# Mutating an antibody Fv against the core-binding domain of phage P4 integrase

The binder covers a largely helical surface on the core-binding domain of the integrase from Enterobacteria phage P4. Charged and polar side chains line one stretch of this surface, next to a patch of aliphatic and aromatic residues and a short loop bearing a lysine.

Target sequence: YTFEAIAREWHASNKRWSEDHRSRVLRYLELYIFPHIGSSDIRQLKTSHLLAPIKKVDASGKHDVAQRLQQRVTAIMRYAV

Starting antibody Fv: VH: QVQLVQSGAEVKKPGSSVKVSCKASGGISSADPISWVRQAPGQGLEWMGWIFLNGWYANYAQKFQGRVIITADESSNTAYMELNSLKSEDTAVYYCAKPPEFDEDSSSGSIDGALDIWGQGTMVTVSS VL: DIVLTQTPLSLPVSLGDQASISCRSSQSVVDSNGINWLHWYLQKPGQSPKLLIYKASNRASGVPDRFSGSGSGTDFTLKISRVEAEDLGVYFCSQDVKVLVYTFGAGTKLELK

Co-folded model of the target and the binder:
């Protein structure tokens, strides 16, 4: 039950987005989130692990990207419950 | 407008190392990825790896793992590519390049992933 | 690695000709959402590559409409409807279906007969 495997399942289940938006949502997770927590067991991830990559993006000045990534990570964690 | 400016040409002997710099300016973010791509004379393009300008994460092409070290200095918005154990086959122009910033208002034509901004290139010549 | 095969490797033309360049990938470069992560670049002598077409068919800013891209999956085509002198150079296709992990075609040299 890796974070990446669950995130891809969650992403595949969401049919309301346009094709381009769905693709971009996944690409940004692949770029900013999966390198750090993608292989982690989702049941063992703590809030600090989830926030670390998001804080790096936010500190870079990409505030809108960081907010969207936080929304996606939160949705993925809720889907996993 | 984003610009990537690279260090000057270098001549190196086999077995030595080279370190090429790439300074980003003009609306750059420290979480922007910088890719390194090389081109031997008269040949095609070869991706070497990428790094975030804040140095947070680097990804390497398998061919270059163990020989290339990609680093970044966040305070100067400068990425570096160091290639070790140089051979004559490493003679090439070395480019840095980046995809564009994410645009929330983008139409279906977003260019996420495509390398829109290129540095001017750095010629590295390896000869005895 | 995903191998991109361009044909032809050299394309001699006269000014005003139509030109067509093929790029075939060893694996699909379309993602699960139908987006083709295939891009085209022009490199003029002594210059850095310049992006022409991204995501198979979208012209980059400032690129004339005589350039068009098409294709899906593994087979892609770049067309120039009327070749002009400034179009001469080497054309590369590139893909990053795995985010920011690139491969490039060997290039097609567009040159005068």
């Amino acid at each position: 039950y890796t974070f990446e495997a669950i995130a891809r399942e969650w992403h595949a289940s969401n049919k309301r987005w346009s094709e381009d938006h769905r693709s971009r949502v996944l690409r940004y997770l692949e770029l900013y989130i999966f390198p750090h927590i993608g292989s982690s067991d989702i049941r063992q991830l703590k809030t600090s692990h989830l926030l670390a990559p998001i804080k790096k993006v936010d500190a870079s000045g990409k505030h809108d990207v960081a907010q969207r990534l936080q929304q996606r990570v939160t949705a993925i964690m809720r889907y996993a419950v | 407008q984003v610009q990537l400016v690279q260090s000057g040409a270098e001549v190196k002997k086999p077995g030595s190392s080279v370190k090429v710099s790439c300074k980003a300016s003009g609306g750059i973010s420290s979480a922007d990825p910088i890719s390194w791509v090389r081109q031997a004379p008269g040949q095609g393009l070869e991706w070497m790896g990428w790094i975030f300008l804040n140095g947070w994460y680097a990804n390497y092409a398998q061919k270059f793992q163990g020989r290339v070290i990609i680093t970044a200095d966040e305070s100067s918005n400068t990425a570096y590519m160091e290639l070790n154990s140089l051979k004559s086959e490493d003679t090439a122009v070395y480019y840095c390049a980046k995809p564009p910033e994410f645009d929330e208002d983008s139409s279906s034509g977003s260019i996420d992933g495509a390398l829109d901004i290129w540095g001017q290139g750095t010629m590295v010549t390896v000869s005895s | 690695d995903i191998v991109l095969t361009q044909t032809p490797l050299s394309l001699p033309v006269s000014l005003g000709d139509q030109a067509s360049i093929s790029c075939r990938s060893s694996q699909s470069v379309v993602d699960s959402n139908g987006i083709n992560w295939l891009h085209w670049y022009l490199q003029k002598p002594g210059q850095s590559p310049k992006l022409l077409i991204y995501k198979a068919s979208n012209r980059a800013s400032g690129v004339p409409d005589r350039f068009s891209g098409s294709g899906s999956g593994t087979d892609f085509t770049l067309k120039i409807s009327r070749v002009e002198a400034e179009d001469l150079g080497v054309y590369f296709c590139s893909q990053d279906v795995k985010v920011l992990v690139y491969t490039f075609g060997a290039g097609t040299k567009l040159e005068l007969k």

Numbering is sequential along each chain and follows no antibody scheme. All structures and effects on binding are computed, and none has been tested experimentally.

At the start, heavy-chain CDR-H2 lies across target L31, Y32 and H36, while CDR-H1 and CDR-H3 form salt bridges with target K62. The light chain gathers around target S23 and R27. Each trial mutates the working design, the best so far, and is compared with it.

## Heavy-chain F52A/S110T

Introducing heavy-chain F52A/S110T sharply lowers predicted affinity. Heavy-chain F52 originally rests against target L31 and Y32, whereas S110 only grazes the target. The variant cannot be placed reliably, but lost hydrophobic bulk at position 52 is a plausible cause.

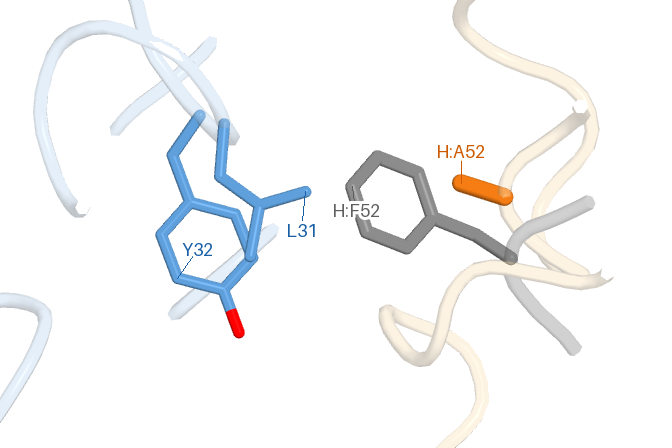
Heavy-chain F52A beside target L31 and Y32, with the old side chain gray, the new one orange and target residues blue. Here and below, any dashes link polar atoms that lie close in one sampled model; the description keeps to bonds found in a majority of the models.

## Heavy-chain F52M/F102I/G113Q and light-chain N33Y

With heavy-chain F52M/F102I/G113Q and light-chain N33Y, the modelled hold on the target loosens. The mutations replace rings that meet target Y28, L31, Y32 and V65, and an amide that hydrogen-bonds to target R22. No dependable pose emerges, and no single mutation can be blamed.

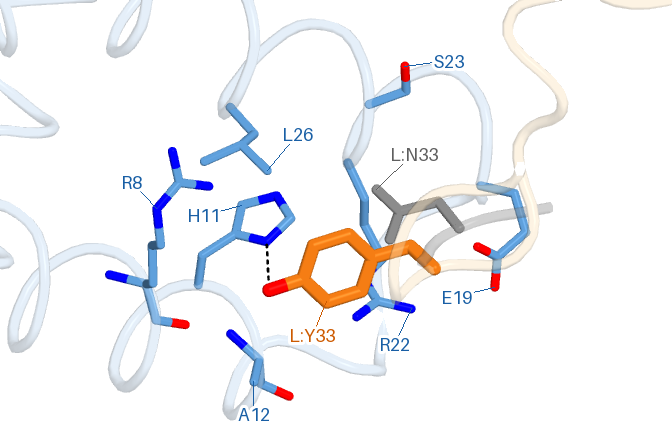
Light-chain N33Y near target E19, R22 and S23.

## Heavy-chain S30H/Y57N

The computed outcome of heavy-chain S30H/Y57N is about flat for binding. Heavy-chain position 30 stays marginal, and N57 gives up most of the tyrosine's packing on target P35 and H36, suggesting that this packing is dispensable.

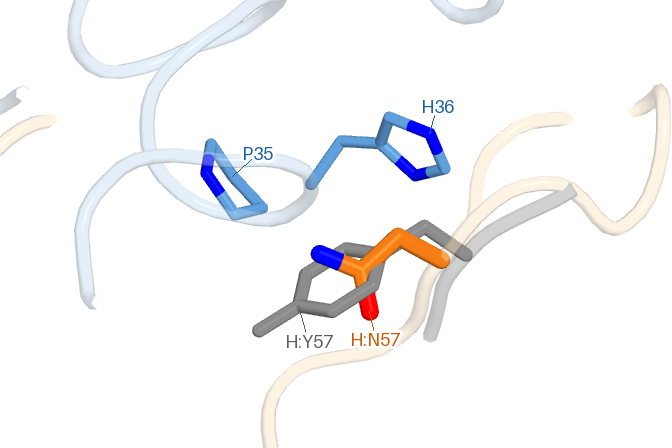
Heavy-chain Y57N beside target P35 and H36.

## Heavy-chain F52L

Introducing heavy-chain F52L roughly preserves predicted affinity. Leucine loses target L31 but keeps Y32, against which heavy-chain A31 now also packs. A sizeable hydrophobic side chain apparently suffices here, even without a ring.

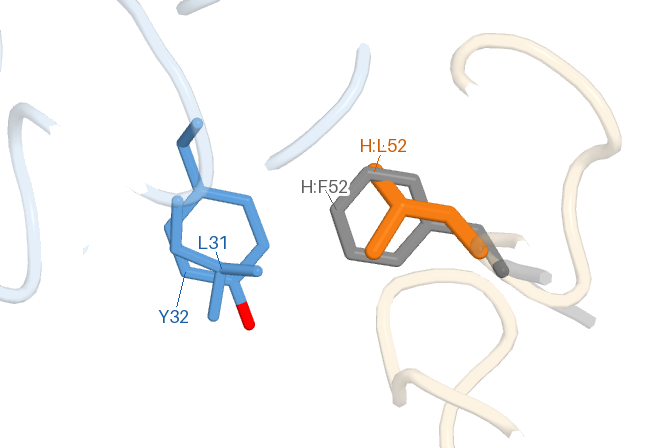
Heavy-chain F52L with target L31 and Y32.

## Heavy-chain W56T and light-chain W37R

With heavy-chain W56T and light-chain W37R, the predicted hold loosens greatly. Heavy-chain W56 normally spans target H36, P53, K56 and V57, and light-chain W37 lies against target R27. The variant has no trustworthy pose; threonine may be too small for the first site, and arginine may be repelled at the second.

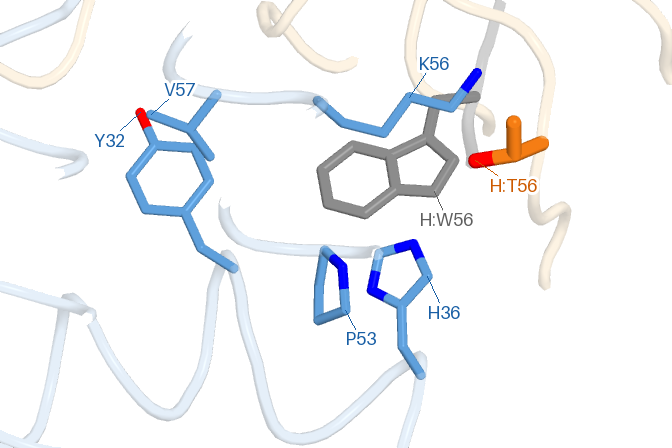
Heavy-chain W56T among target H36, P53, K56 and V57.

## Heavy-chain A31N/S106D/S108R and light-chain K98R

For heavy-chain A31N/S106D/S108R with light-chain K98R, the computed outcome is strongly negative for binding. Of the original residues, only heavy-chain A31 engages the target closely, through a backbone hydrogen bond to Y32 and packing on K62. Asparagine might crowd this site, but without a reliable structure the cause remains open.

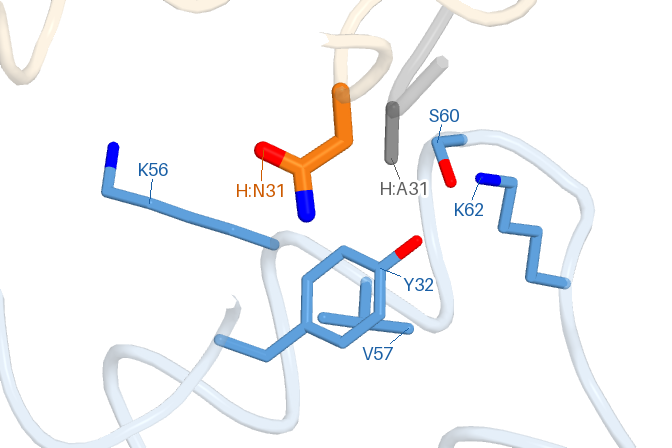
Heavy-chain A31N near target Y32, S60 and K62.

## Light-chain I35K

Introducing light-chain I35K leaves predicted affinity about where it was. Lysine retains contact with target E19 and S23 and adds a salt bridge to D20. The cost of desolvating the charges may cancel the benefit of pairing them.

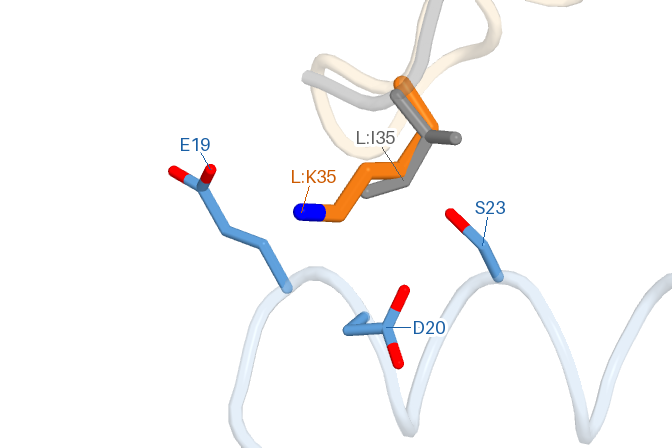
Light-chain I35K beside target E19, D20 and S23.

## Heavy-chain F52R and light-chain W37Y

With heavy-chain F52R and light-chain W37Y, the modelled hold becomes far weaker. The pose is uncertain, but arginine would bring a charge to the nonpolar contact with target L31 and Y32, and tyrosine would offer target R27 a smaller ring. This trial cannot separate the effects.

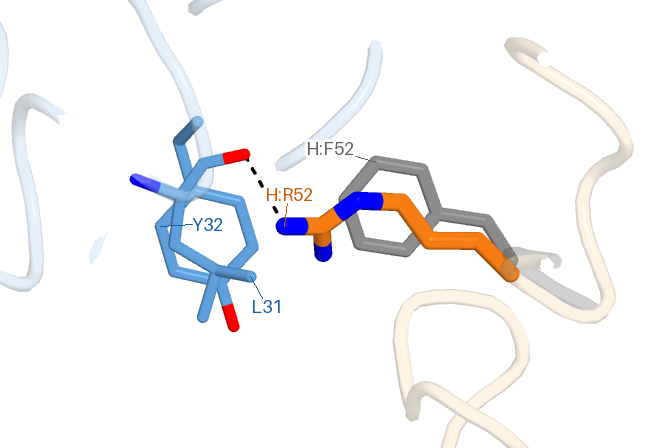
Heavy-chain F52R with target L31 and Y32.

## Heavy-chain S110T and light-chain W37Y

The computed outcome of heavy-chain S110T with light-chain W37Y is positive for binding, and this variant replaces the starting Fv as the working design. Light-chain Y37 keeps the packing on target R27 and adds a hydrogen bond to S23, while heavy-chain T110 remains peripheral. The new bond may help, although neither mutation is isolated. Their tolerance here points to the F52 replacements as the likelier trouble in their earlier pairings.

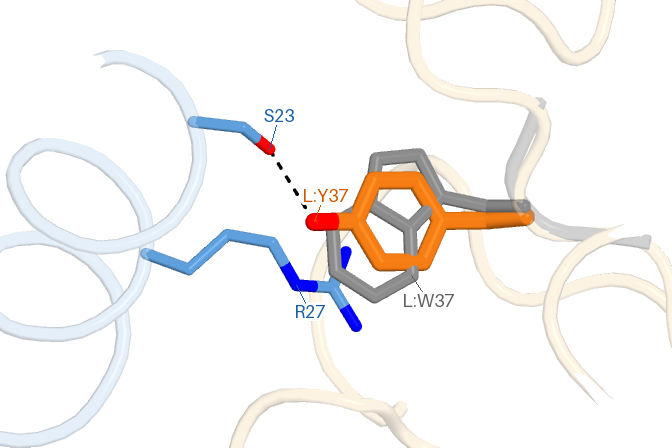
Light-chain W37Y beside target S23 and R27.

## Heavy-chain W50R/W56P

Introducing heavy-chain W50R/W56P greatly lowers predicted affinity. The tryptophans ordinarily cover target L31 and the surface around H36 and P53. The variant finds no convincing placement, perhaps because it loses this cover or because proline distorts the loop.

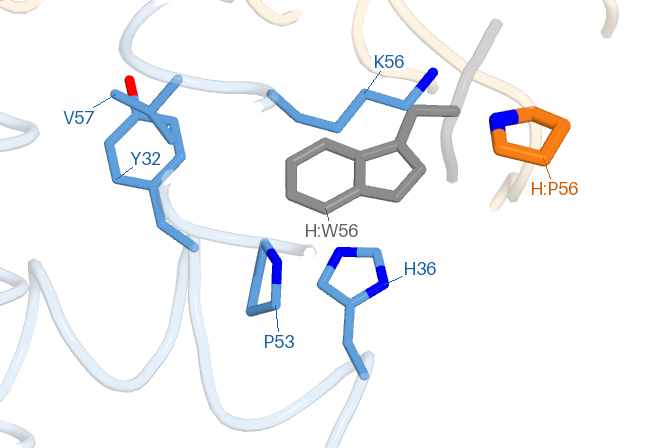
Heavy-chain W56P, laid onto the earlier design's pose, near target H36, P53 and V57.

## Heavy-chain F52N/D105F and light-chain I35V/V97I

With heavy-chain F52N/D105F and light-chain I35V/V97I, the expected hold loosens markedly. The new contacts cannot be assigned. A polar residue facing target L31 and Y32 at heavy-chain position 52 is one suspect, and disturbance of the backbone hydrogen bond from light-chain V97 to target R27 is another.

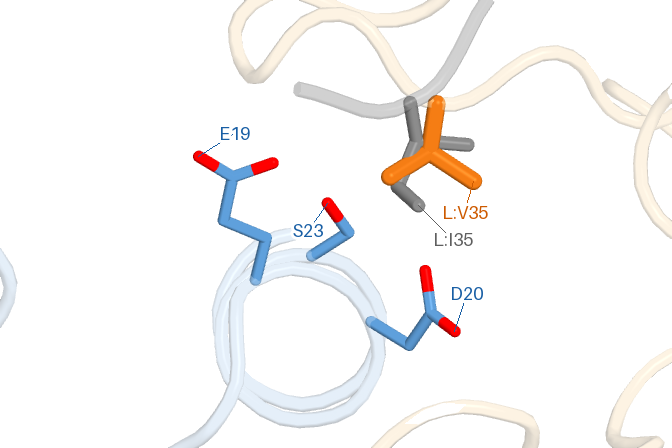
Light-chain I35V near target E19, D20 and S23.

## Heavy-chain I111N and light-chain I35H

For heavy-chain I111N with light-chain I35H, the computed outcome is negative for binding. Asparagine abandons the isoleucine's contacts with target R24, Y28 and R27. Heavy-chain W56 also loses its hydrogen bond to target H36, and light-chain K55 its salt bridge to target D20. Together, these losses may outweigh the histidine's new hydrogen bonds to target D20 and the E19 backbone.

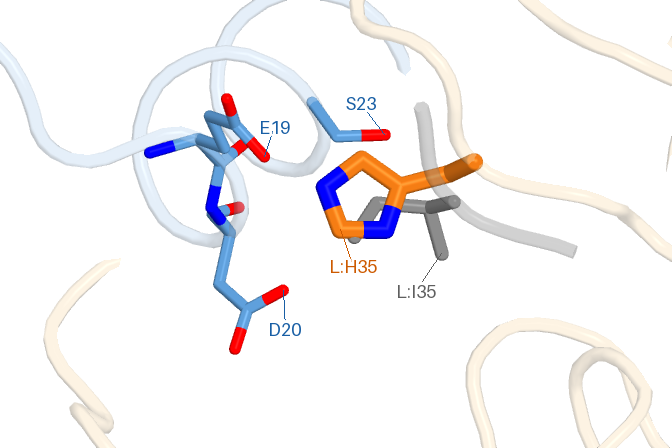
Light-chain I35H with target E19, D20 and S23.

## Heavy-chain W56N and light-chain V99E

Introducing heavy-chain W56N and light-chain V99E cuts predicted affinity steeply. No pose is secure, but the pair removes the broad tryptophan contact and puts an acid where valine meets target R27, E30 and L31. Lost packing and repulsion from E30 could both contribute.

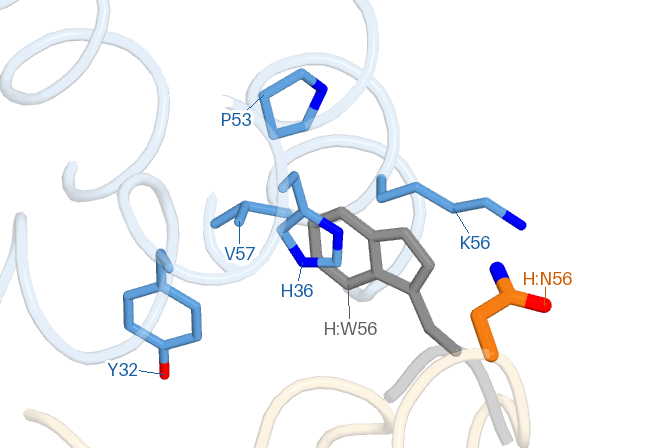
Heavy-chain W56N, laid onto the earlier design's pose, near target H36, P53 and V57.

## Heavy-chain S107D

With heavy-chain S107D, the modelled hold is essentially unchanged. Contact shifts from target Y28 to R24 without producing a salt bridge, apparently an even exchange.

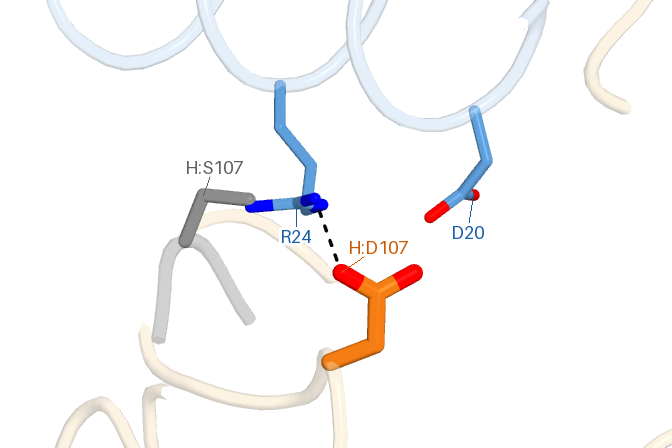
Heavy-chain S107D near target D20 and R24, with the old binder laid onto the new pose.

## Heavy-chain G109P

The computed outcome of heavy-chain G109P is positive for binding, and the mutation joins the working design. Glycine makes no lasting contact, whereas proline packs against target R24. Heavy-chain I111 also reaches target L31, and heavy-chain D112 gains a salt bridge to target R24. Proline may restrict CDR-H3 to a shape that suits the helix.

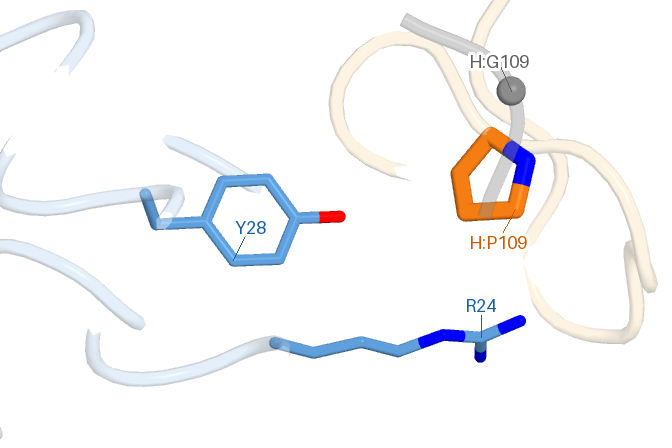
Heavy-chain G109P beside target R24 and Y28.

## Heavy-chain S30G/I111P and light-chain D31Y/I35V

Introducing heavy-chain S30G/I111P and light-chain D31Y/I35V raises predicted affinity, and all are carried forward. Where light-chain D31 only hydrogen-bonds to target S23, tyrosine lies along S23, L26, R27 and E30, bonding to E30 and the R27 backbone. Light-chain V35 lets go of target D20, heavy-chain G30 stays marginal, and heavy-chain P111 loses the isoleucine's contacts.

Elsewhere in the heavy chain, A31 gains a backbone hydrogen bond to target Y32 and E101 a salt bridge to target K62, while the W56 hydrogen bond, P109 packing and D112 salt bridge disappear. The tyrosine plausibly offsets these losses, but credit belongs to the set.

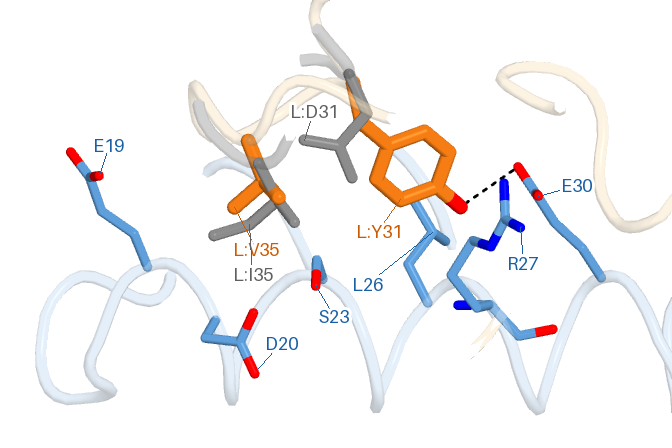
Light-chain D31Y/I35V along target E19, S23, L26, R27 and E30.

## Heavy-chain D112E

With heavy-chain D112E, the predicted hold stays much the same. Either acid touches target R24 while sitting near the like-charged D20, so the extra length seems to resolve nothing.

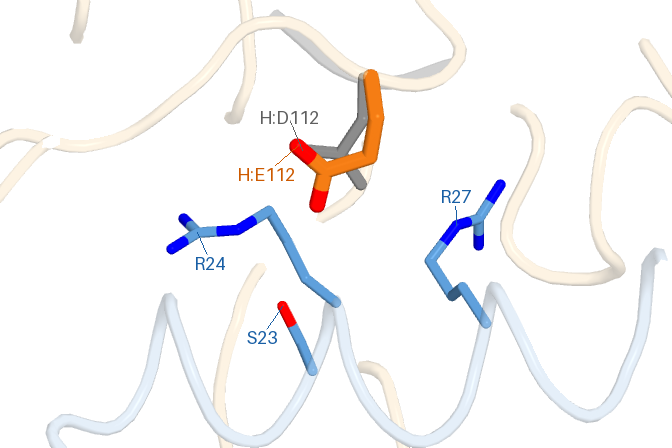
Heavy-chain D112E near target S23, R24 and R27.

## Heavy-chain S106F/P109R and light-chain Y31F/Y37F

For heavy-chain S106F/P109R with light-chain Y31F/Y37F, the computed outcome is strongly negative for binding. Both light-chain rings keep their packing but lose their hydrogen bonds to target S23, R27 and E30. Heavy-chain F106 adds packing around target R24 and Y28, heavy-chain R109 makes no stable contact, and some contacts elsewhere in that chain lapse. The missing hydroxyls, the missing proline or both may explain the decline.

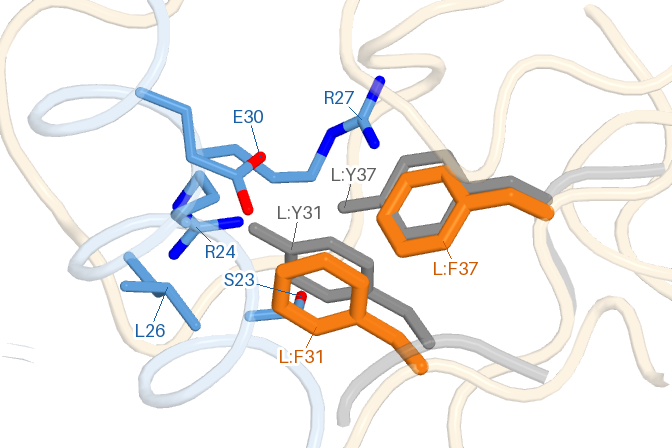
Light-chain Y31F/Y37F beside target S23, R27 and E30.

## The final design

The best design carries heavy-chain S30G/G109P/S110T/I111P and light-chain D31Y/I35V/W37Y, and is predicted to bind far better than the starting Fv.

Final sequence: VH: QVQLVQSGAEVKKPGSSVKVSCKASGGISGADPISWVRQAPGQGLEWMGWIFLNGWYANYAQKFQGRVIITADESSNTAYMELNSLKSEDTAVYYCAKPPEFDEDSSSPTPDGALDIWGQGTMVTVSS VL: DIVLTQTPLSLPVSLGDQASISCRSSQSVVYSNGVNYLHWYLQKPGQSPKLLIYKASNRASGVPDRFSGSGSGTDFTLKISRVEAEDLGVYFCSQDVKVLVYTFGAGTKLELK

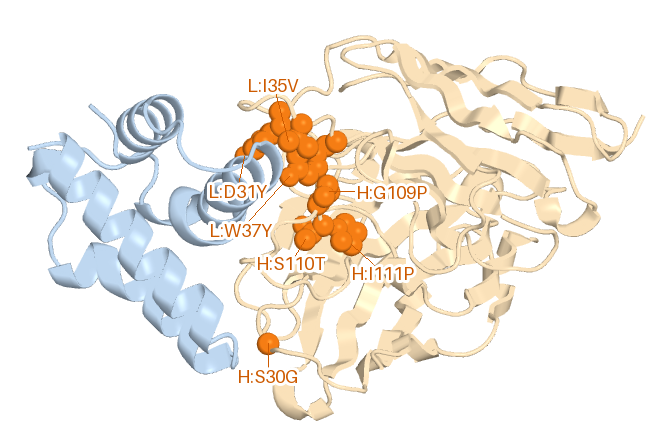
The final complex, with the target pale blue, the binder pale orange and side chains that differ from the start as orange spheres.

## What the target wants from a binder

In the heavy chain, the predictions favor hydrophobic cover from CDR-H2: phenylalanine or leucine at position 52 against target Y32, and tryptophan at 56 across target H36, P53 and V57, although W56 is never replaced alone. They also favor proline at 109 in CDR-H3, the only gain traced to a single mutation. Acidic heavy-chain residues 32, 101, 104 and 105 pair with target K62, R68 and R72 in the final model, but their individual contributions are untested.

In the light chain, the favored combinations place tyrosines at 31 and 37, offering both packing and hydrogen bonds along target S23 to E30. Light-chain D96 pairs with target R27, and light-chain V99 and L100 cover target L31.

The predictions argue against tiny, polar or charged residues at heavy-chain 52, and against combinations that remove the CDR-H2 tryptophans or the light-chain tyrosine hydroxyls. Simply adding a complementary charge near target D20 or R24 brings no clear predicted gain.